The target was a sigma-70 family RNA polymerase sigma factor from Eubacteriales, or possibly one domain of it. Its binding site was largely helical, with adjoining loops.

Target sequence: MMDREQFTSAVLAAEPTLYRVAKTMLRSEHDCADAAQQAILRAWEQLDSLRSTRYFKTWLVRILINECSTILRRQQRLASYDAAAAEAIPAPAADDYSDLYAAITALEEKLRLPVELYYLEGFKTREIAGMLGIPENTVKTRLRAAREHLRKDLKGACFA

Starting minibinder, 64 residues: MVAVEELAERLSRSDDERVAYSALFLADYARKHGMDVISREEFREFIRSLKEKEFFFGNIERYL

A model of the two together, with the target as the first chain:
Amino acid sequence: MMDREQFTSAVLAAEPTLYRVAKTMLRSEHDCADAAQQAILRAWEQLDSLRSTRYFKTWLVRILINECSTILRRQQRLASYDAAAAEAIPAPAADDYSDLYAAITALEEKLRLPVELYYLEGFKTREIAGMLGIPENTVKTRLRAAREHLRKDLKGACFA
Amino acid sequence: MVAVEELAERLSRSDDERVAYSALFLADYARKHGMDVISREEFREFIRSLKEKEFFFGNIERYL
């Protein structure tokens, strides 16, 4: 299938996506890096199960989501403690879409992850359904619910 | 020229989720650029900014 050099190149190309997806699920940079490293290791171990190299990125992201879920299950008590109280709001970068990014970050994970995968990473709804282990219609419903949430949030944030 | 709010409403009513989401991109972009109305050429510039950000949006050119 892929040799070591091909695998390394494909992983390097996908790395920004892995970190962006991990950040939608996990709260700390350490956990995001750990999830990404574990996903890469598991992908190498399971490379023979990849049916075609054209699915590599989708397949790798699915492995990453599984690793993030494992971390969350271990941390479910710790991860909930101080997120709201620690409210360190970084100054947003000046950007044509900075208010939309802030609104996406404020979504609950159930809605935020489909938005990230669909609009920011470009996966198809069928691919997302496979990654999350849910029906494709549920992905579509969550995307619509997220859109309504974002629309209301942007109006509340001073829609002109 | 068309009112940004009207264009955003037309986009948001699409059955295509990427077209409907582009209304959110337009709303933020137009506010940041001080636009209450948008010309065809400004709309093309908006589309170009989405491409530069590598955002995924639907076929929205036909709405102007």
């Amino acid at each position: 299938m892929m040799d070591r050099e091909q695998f390394t190149s494909a992983v390097l190309a996908a790395e920004p996506t892995l970190y962006r997806v991990a950040k939608t699920m996990l709260r700390s940079e350490h956990d995001c890096a750990d999830a990404a490293q574990q996903a890469i290791l598991r992908a190498w171990e399971q490379l023979d199960s990849l049916r075609s190299t054209r699915y590599f990125k989708t397949w790798l992201v699915r492995i990453l989501i599984n690793e993030c879920s494992t971390i969350l299950r271990r941390q479910q008590r710790l991860a909930s403690y101080d997120a709201a109280a620690a409210e360190a709001i970084p100054a947003p970068a000046a950007d044509d879409y900075s208010d939309l990014y802030a609104a996406i970050t404020a979504l609950e994970e159930k809605l935020r992850l489909p938005v990230e995968l669909y609009y920011l990473e470009g996966f198809k709804t069928r691919e997302i359904a496979g990654m999350l282990g849910i029906p494709e219609n549920t992905v579509k419903t969550r995307l619509r619910a997220a859109r309504e949430h974002l629309r209301k949030d942007l109006k509340g944030a001073c829609f002109a | 020229m068309v009112a940004v709010e009207e264009l955003a409403e037309r986009l948001s009513r699409s059955d295509d989720e990427r077209v409907a989401y582009s209304a959110l991109f337009l709303a933020d972009y137009a506010r940041k650029h001080g636009m209450d109305v948008i010309s065809r050429e400004e709309f093309r510039e908006f589309i170009r900014s989405l491409k530069e950000k590598e955002f995924f949006f639907g076929n929205i050119e036909r709405y102007l």

On the target, an acidic stretch from Asp95 to Asp99 surrounded Tyr97. Leu100, Leu150 and Leu154 offered hydrophobic surface, Arg144, Arg147 and Arg151 supplied positive charge, and Tyr118 to Phe123 formed a helix end and loop. The binder met this site mainly with helix 2, helped by helices 1 and 3 and a loop.

All structures and effects on binding described here came from prediction, so they are plausible estimates and not measurements. Each variant carried one binder mutation and was compared with the parent sequence, the best design up to that point.

Tyr21Ile, in helix 2, left predicted affinity about the same. Isoleucine kept the tyrosine's contacts with target Tyr119 and Arg147, but lost Leu150 and a hydrogen bond to the Leu143 backbone. Those interactions apparently brought little net benefit. The parent sequence stayed as it was.

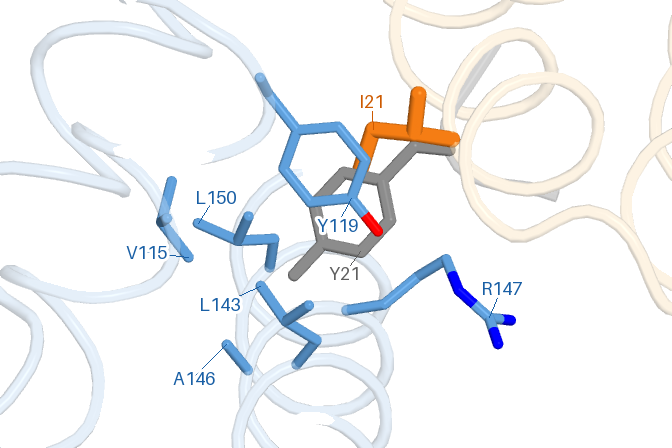
Tyr21Ile, with the old side chain in gray, the new one in orange, and target residues including Tyr119, Arg147 and Leu150 in blue. Only one of the repeated predictions is pictured each time, with dashes for its possible hydrogen bonds; a bond that most other predictions lack is treated as absent in the text.

Ser12Glu, in helix 1, ranked level with the parent sequence and was not kept. Serine had hydrogen-bonded to target Arg151. Although glutamate can pair with arginine, this one only grazed it, so the added charge yielded no salt bridge.

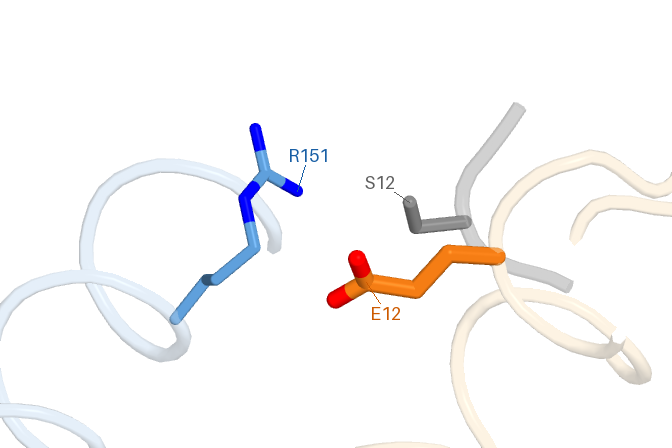
Ser12Glu beside target Arg151.

Phe56Pro, in the loop after helix 3, was predicted to improve binding. Both residues lay against target Leu120 and Gly122, but proline exchanged a contact with Glu121 for one with Tyr119. Its ring restricts the backbone and may have steadied the loop. The mutation was carried forward.

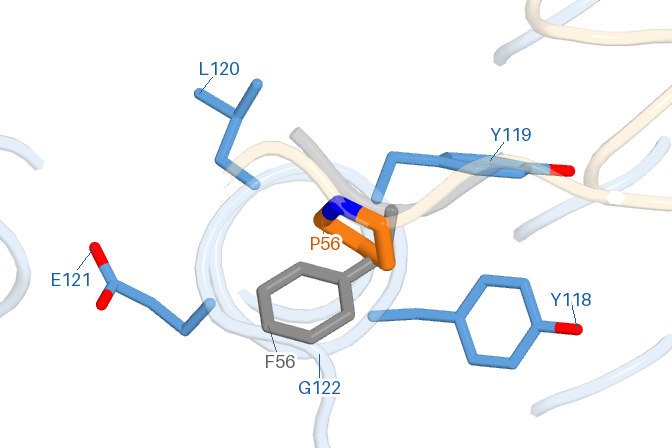
Phe56Pro with target Tyr119, Leu120, Glu121 and Gly122.

Glu17Asp, in helix 2, probably ranked worse and was set aside. Glutamate had formed salt bridges with target Arg144 and Arg147, touched Tyr118 and hydrogen-bonded to Tyr119. Aspartate, one methylene shorter, kept only the Arg147 bridge, suggesting that reach mattered as well as charge.

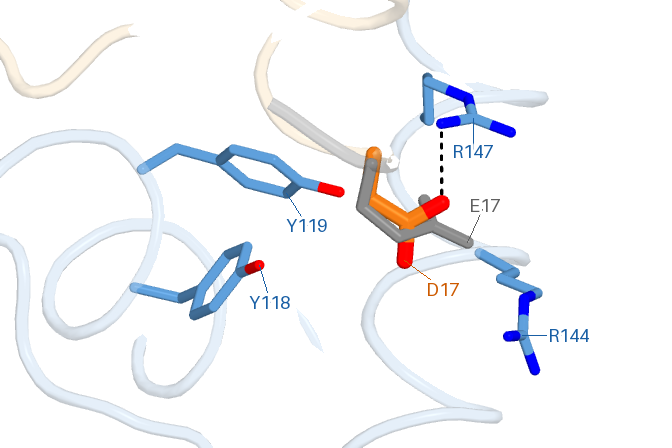
Glu17Asp with target Tyr118, Tyr119, Arg144 and Arg147.

Tyr21Leu was strongly disfavored by the calculation. Tyrosine had rested against target Tyr119, Arg147 and Leu150, whereas the leucine variant could not be placed reliably on the target. The contacts did not explain why leucine fared so differently from isoleucine, though the parent sequence had changed in between.

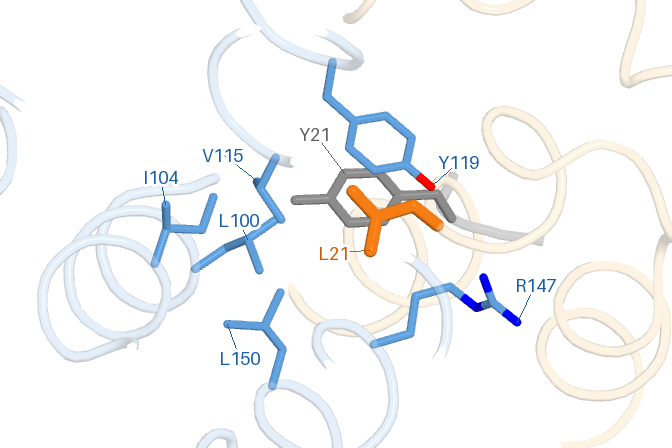
Tyr21Leu among target residues including Tyr119, Arg147 and Leu150.

With Leu24Gln, in helix 2, predicted affinity decreased sharply. Leucine had nestled among target Leu150, Arg151 and Leu154, and no dependable binding arrangement emerged with glutamine. Burying a polar amide on this largely hydrophobic patch was presumably costly.

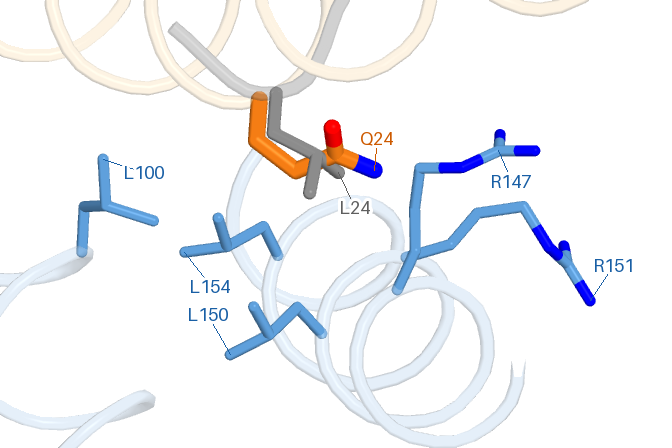
Leu24Gln near target Leu150, Arg151 and Leu154.

Arg18Gly, early in helix 2, ranked worse. Arginine had leaned on target Tyr118 and hydrogen-bonded to the backbone of Tyr118, Gly122 and Phe123, while glycine scarcely reached Tyr118. Carbonyls exposed at a helix end are good partners for arginine, which probably accounted for the loss.

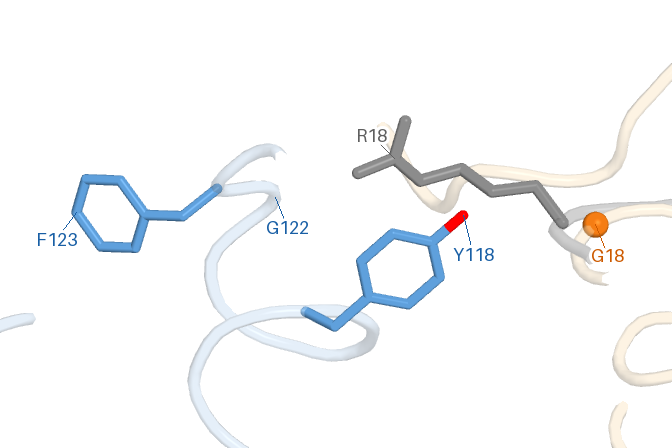
Arg18Gly with target Tyr118, Gly122 and Phe123.

Lys32Trp, late in helix 2, was predicted to destabilize the complex severely. Lysine had touched target Asp96, hydrogen-bonded to Ser98 and formed a salt bridge with Asp99. With tryptophan the binder's placement was uncertain, perhaps because a bulky neutral ring suited this acidic stretch poorly.

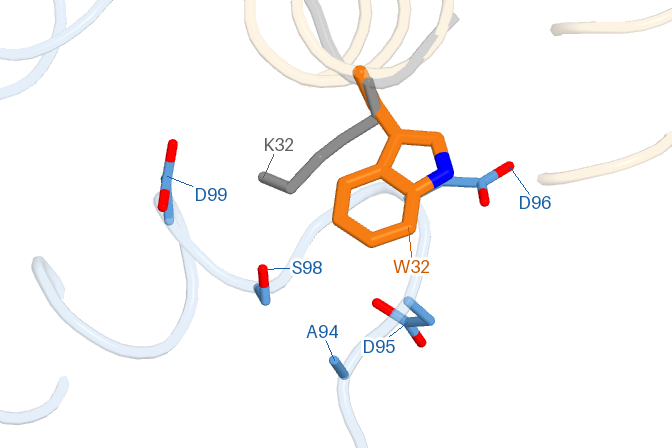
Lys32Trp near target Asp96, Ser98 and Asp99.

Lys32Tyr ranked far worse. Tyrosine lay against target Asp95 and Asp96 but reproduced neither the Ser98 hydrogen bond nor the Asp99 salt bridge. Both aromatic replacements thus pointed to a preference for a flexible, positively charged side chain, and lysine stayed.

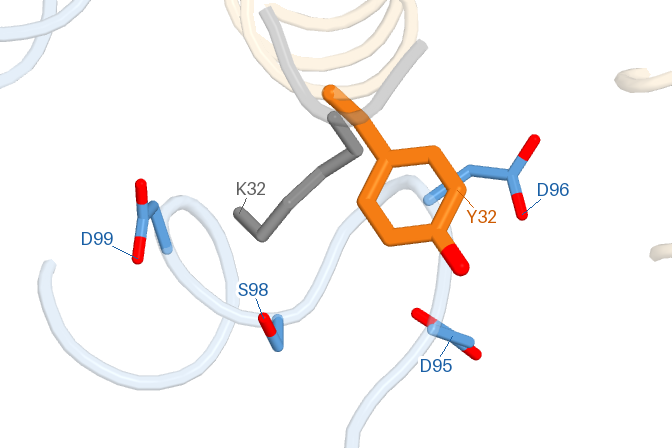
Lys32Tyr with target Asp95, Asp96, Ser98 and Asp99.

Tyr21Gly increased predicted affinity and joined Pro56 in the parent sequence. Glycine gave up the tyrosine's packing against target Tyr119, Arg147 and Leu150, only brushing the first two. The contacts alone did not explain the gain, although removing the side chain may have let helix 2 settle more comfortably.

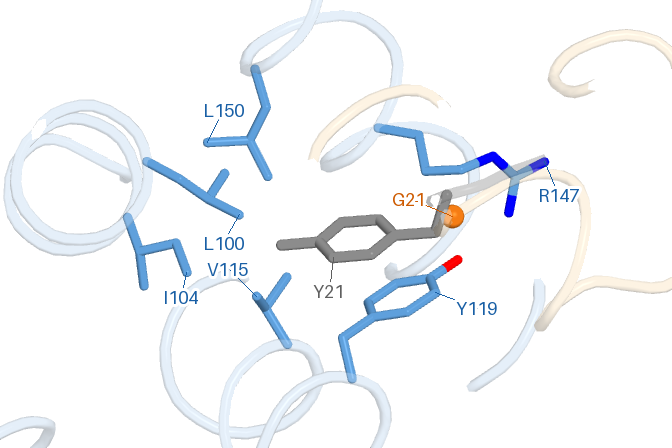
Tyr21Gly among target residues including Tyr119, Arg147 and Leu150.

Asp28Ala, in helix 2, was favored by the calculation and carried forward. Aspartate had hydrogen-bonded to the target backbone from Ser98 to Leu100, but held its negative charge close to Asp99. Alanine simply rested on target Leu100, so relief of repulsion plausibly outweighed the lost bonds. Elsewhere, binder Glu9 gained a salt bridge with target Arg151, while the bridge from binder Glu5 to target Lys155 became a packing contact.

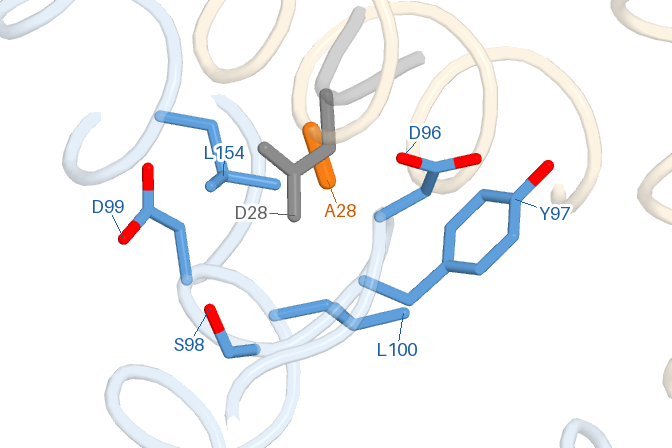
Asp28Ala near target Tyr97, Ser98, Asp99 and Leu100.

Ala27Tyr, in helix 2, made no clear difference to predicted binding and was not adopted. Tyrosine kept the contact with target Leu154 and added Lys155, while binder Arg31 lost a hydrogen bond to the backbone of target Asp153. There seemed to be room for a ring, but no net reward.

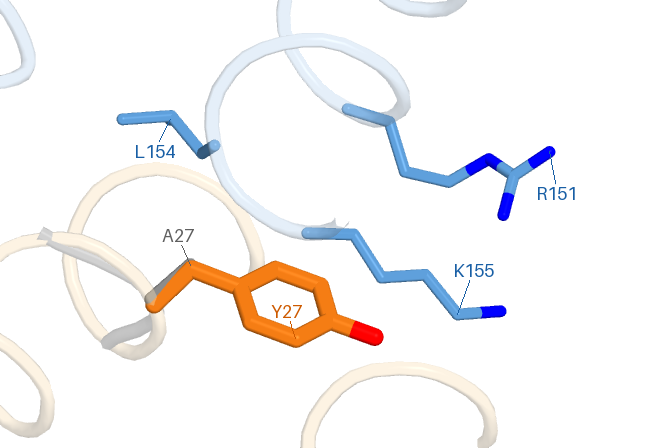
Ala27Tyr with target Arg151, Leu154 and Lys155.

Ser49Leu, in helix 3, was predicted to impair binding greatly. The serine hydroxyl had hydrogen-bonded to target Tyr97, whereas leucine only skimmed Asp96. Binder Phe46 also lost its contact with target Tyr97, and binder Lys53 its hydrogen bond to target Tyr101, suggesting that the larger side chain disturbed the whole neighborhood.

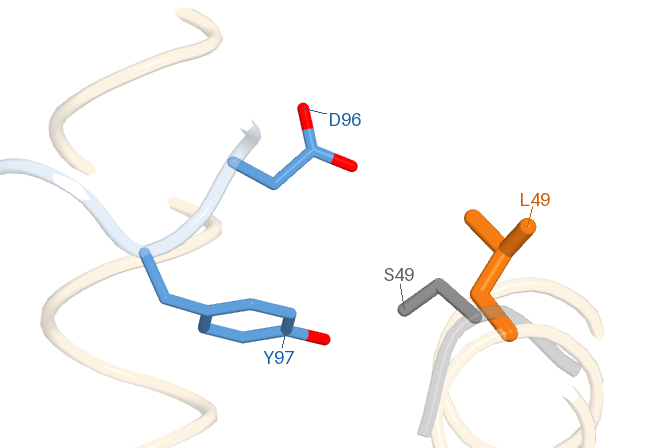
Ser49Leu beside target Asp96 and Tyr97.

Phe55Glu, in the loop, caused a large decrease in predicted affinity. Phenylalanine had fitted against target Tyr97, Tyr101 and Leu120. Glutamate found no consistent partner, and binder Pro56 lost touch with target Tyr119. A carboxylate was presumably a poor match for this aromatic and aliphatic surface.

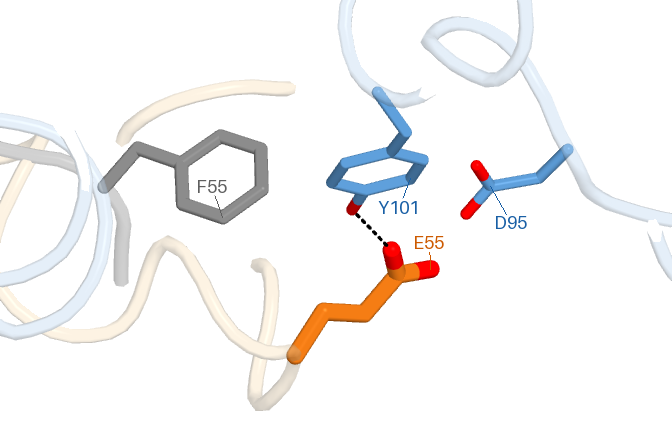
Phe55Glu near target Asp95 and Tyr101, with the old binder laid onto the new pose.

Arg18Gly, now in a parent sequence containing Gly21 and Ala28, again ranked worse. A backbone hydrogen bond to target Tyr118 was present, but the arginine's bonds to Gly122 and Phe123 were gone. New contacts from binder Glu17 and Phe25 to target Tyr119 evidently did not compensate.

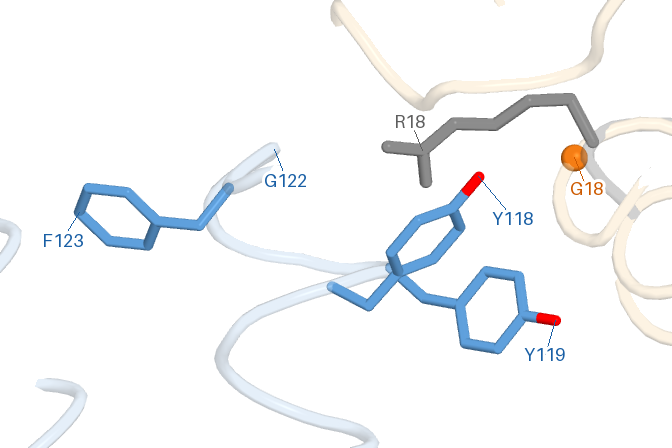
Arg18Gly with target Tyr118, Tyr119, Gly122 and Phe123.

Gly21Ala was heavily disfavored by the calculation. Alanine pressed on target Tyr119, which glycine had hardly touched, while binder Glu9, Glu17 and Ala20 lost their respective interactions with target Arg151, Tyr118 and Arg147. The methyl group may have shifted the helix in this parent sequence. Size alone could not explain the position, however, since tyrosine and isoleucine had been tolerated earlier.

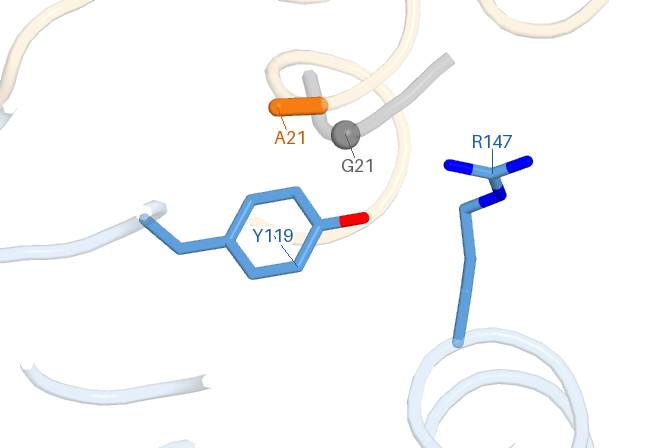
Gly21Ala beside target Tyr119 and Arg147.

Arg31Ile, in helix 2, was predicted to destabilize the complex greatly. Arginine had formed a salt bridge with target Asp99, hydrogen-bonded to the backbone of Asp153 and Leu154, and touched Ala157. An isoleucine side chain can make none of those polar bonds, which may be why no convincing complex emerged.

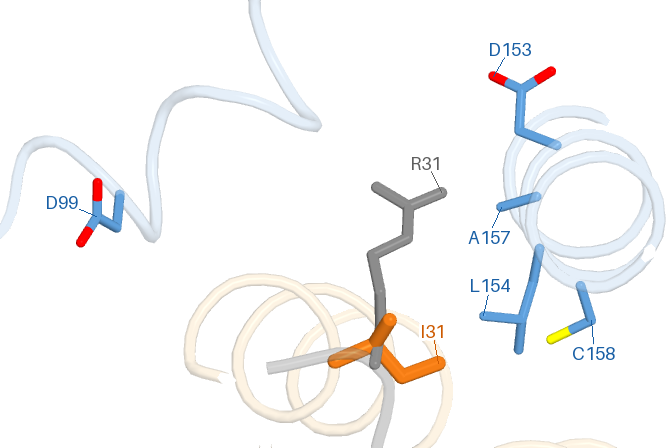
Arg31Ile near target Asp99, Asp153, Leu154 and Ala157.

Ala20Ile, in helix 2, ranked far worse. Alanine had sat against target Arg147, whereas isoleucine met Leu150 and Arg151 with the binder docked differently. The branched side chain was probably too large for the original arrangement.

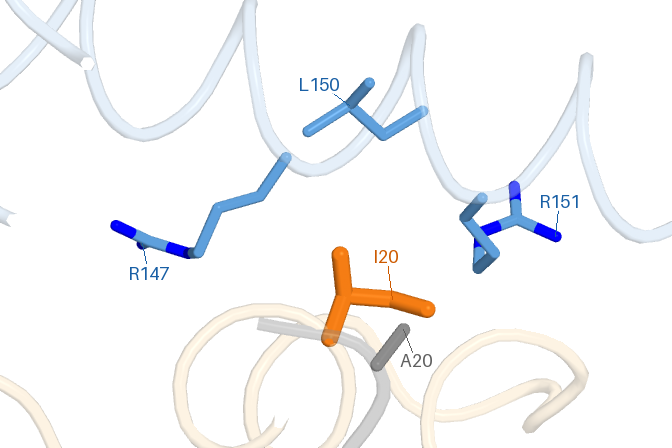
Ala20Ile near target Arg147, Leu150 and Arg151, with the old binder laid onto the new pose.

Arg31Asn left predicted affinity essentially unchanged, and arginine was retained. Asparagine lost the bonds to the target backbone, but touched Cys158 and replaced the Asp99 salt bridge with a hydrogen bond. Set beside the isoleucine result, this suggested that a polar partner for target Asp99 mattered more than positive charge.

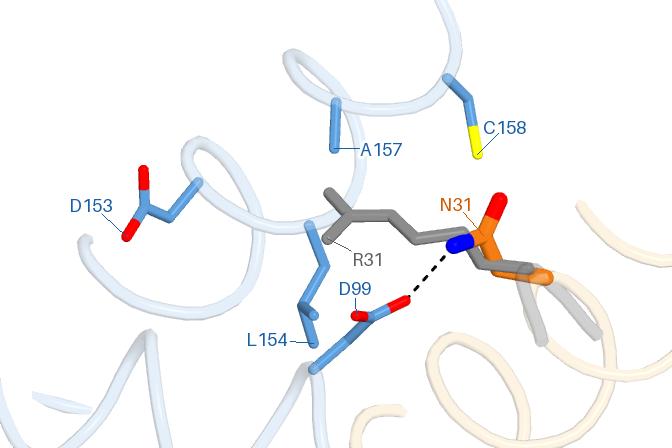
Arg31Asn near target Asp99, Asp153, Leu154 and Cys158.

The best design overall combined Phe56Pro, Tyr21Gly and Asp28Ala. It ranked far better than the start, and its interface was predicted with confidence.

Its sequence: MVAVEELAERLSRSDDERVAGSALFLAAYARKHGMDVISREEFREFIRSLKEKEFPFGNIERYL

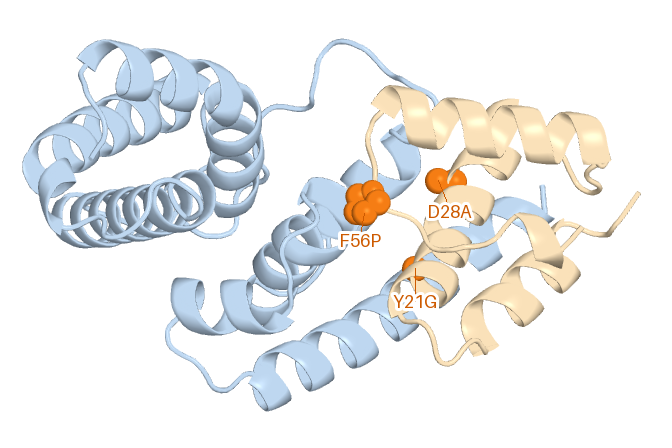
The whole final complex, with the target in pale blue, the binder in pale orange and the side chains that differ from the start as orange spheres.

Taken together, the predictions favored a binder whose helix 2 set hydrophobic Leu24 against target Leu150 and Leu154, with small residues nearby: alanine at 20 and 28, and specifically glycine at 21. Around this center they favored polar side chains. Binder Arg18 bonded to the target backbone around Tyr118, binder Glu17 probably needed its length to reach both target Arg144 and Arg147, and arginine or asparagine at 31 and lysine at 32 faced the acidic stretch. Target Tyr97 was best served by the binder's small Ser49 hydroxyl and aromatic Phe55, with proline preferred at 56. Binder Phe25, Tyr29, Phe46, Leu50 and Lys53 also surrounded that tyrosine, though they were not varied.

The predictions argued against added bulk at binder positions 20 and 49, leucine or alanine at 21, polar or charged replacements at 24 and 55, and a negative charge at 28 beside target Asp99. They also disfavored removing the side chain at 18, or trading the polar contacts of 31 and 32 for hydrophobic or aromatic groups.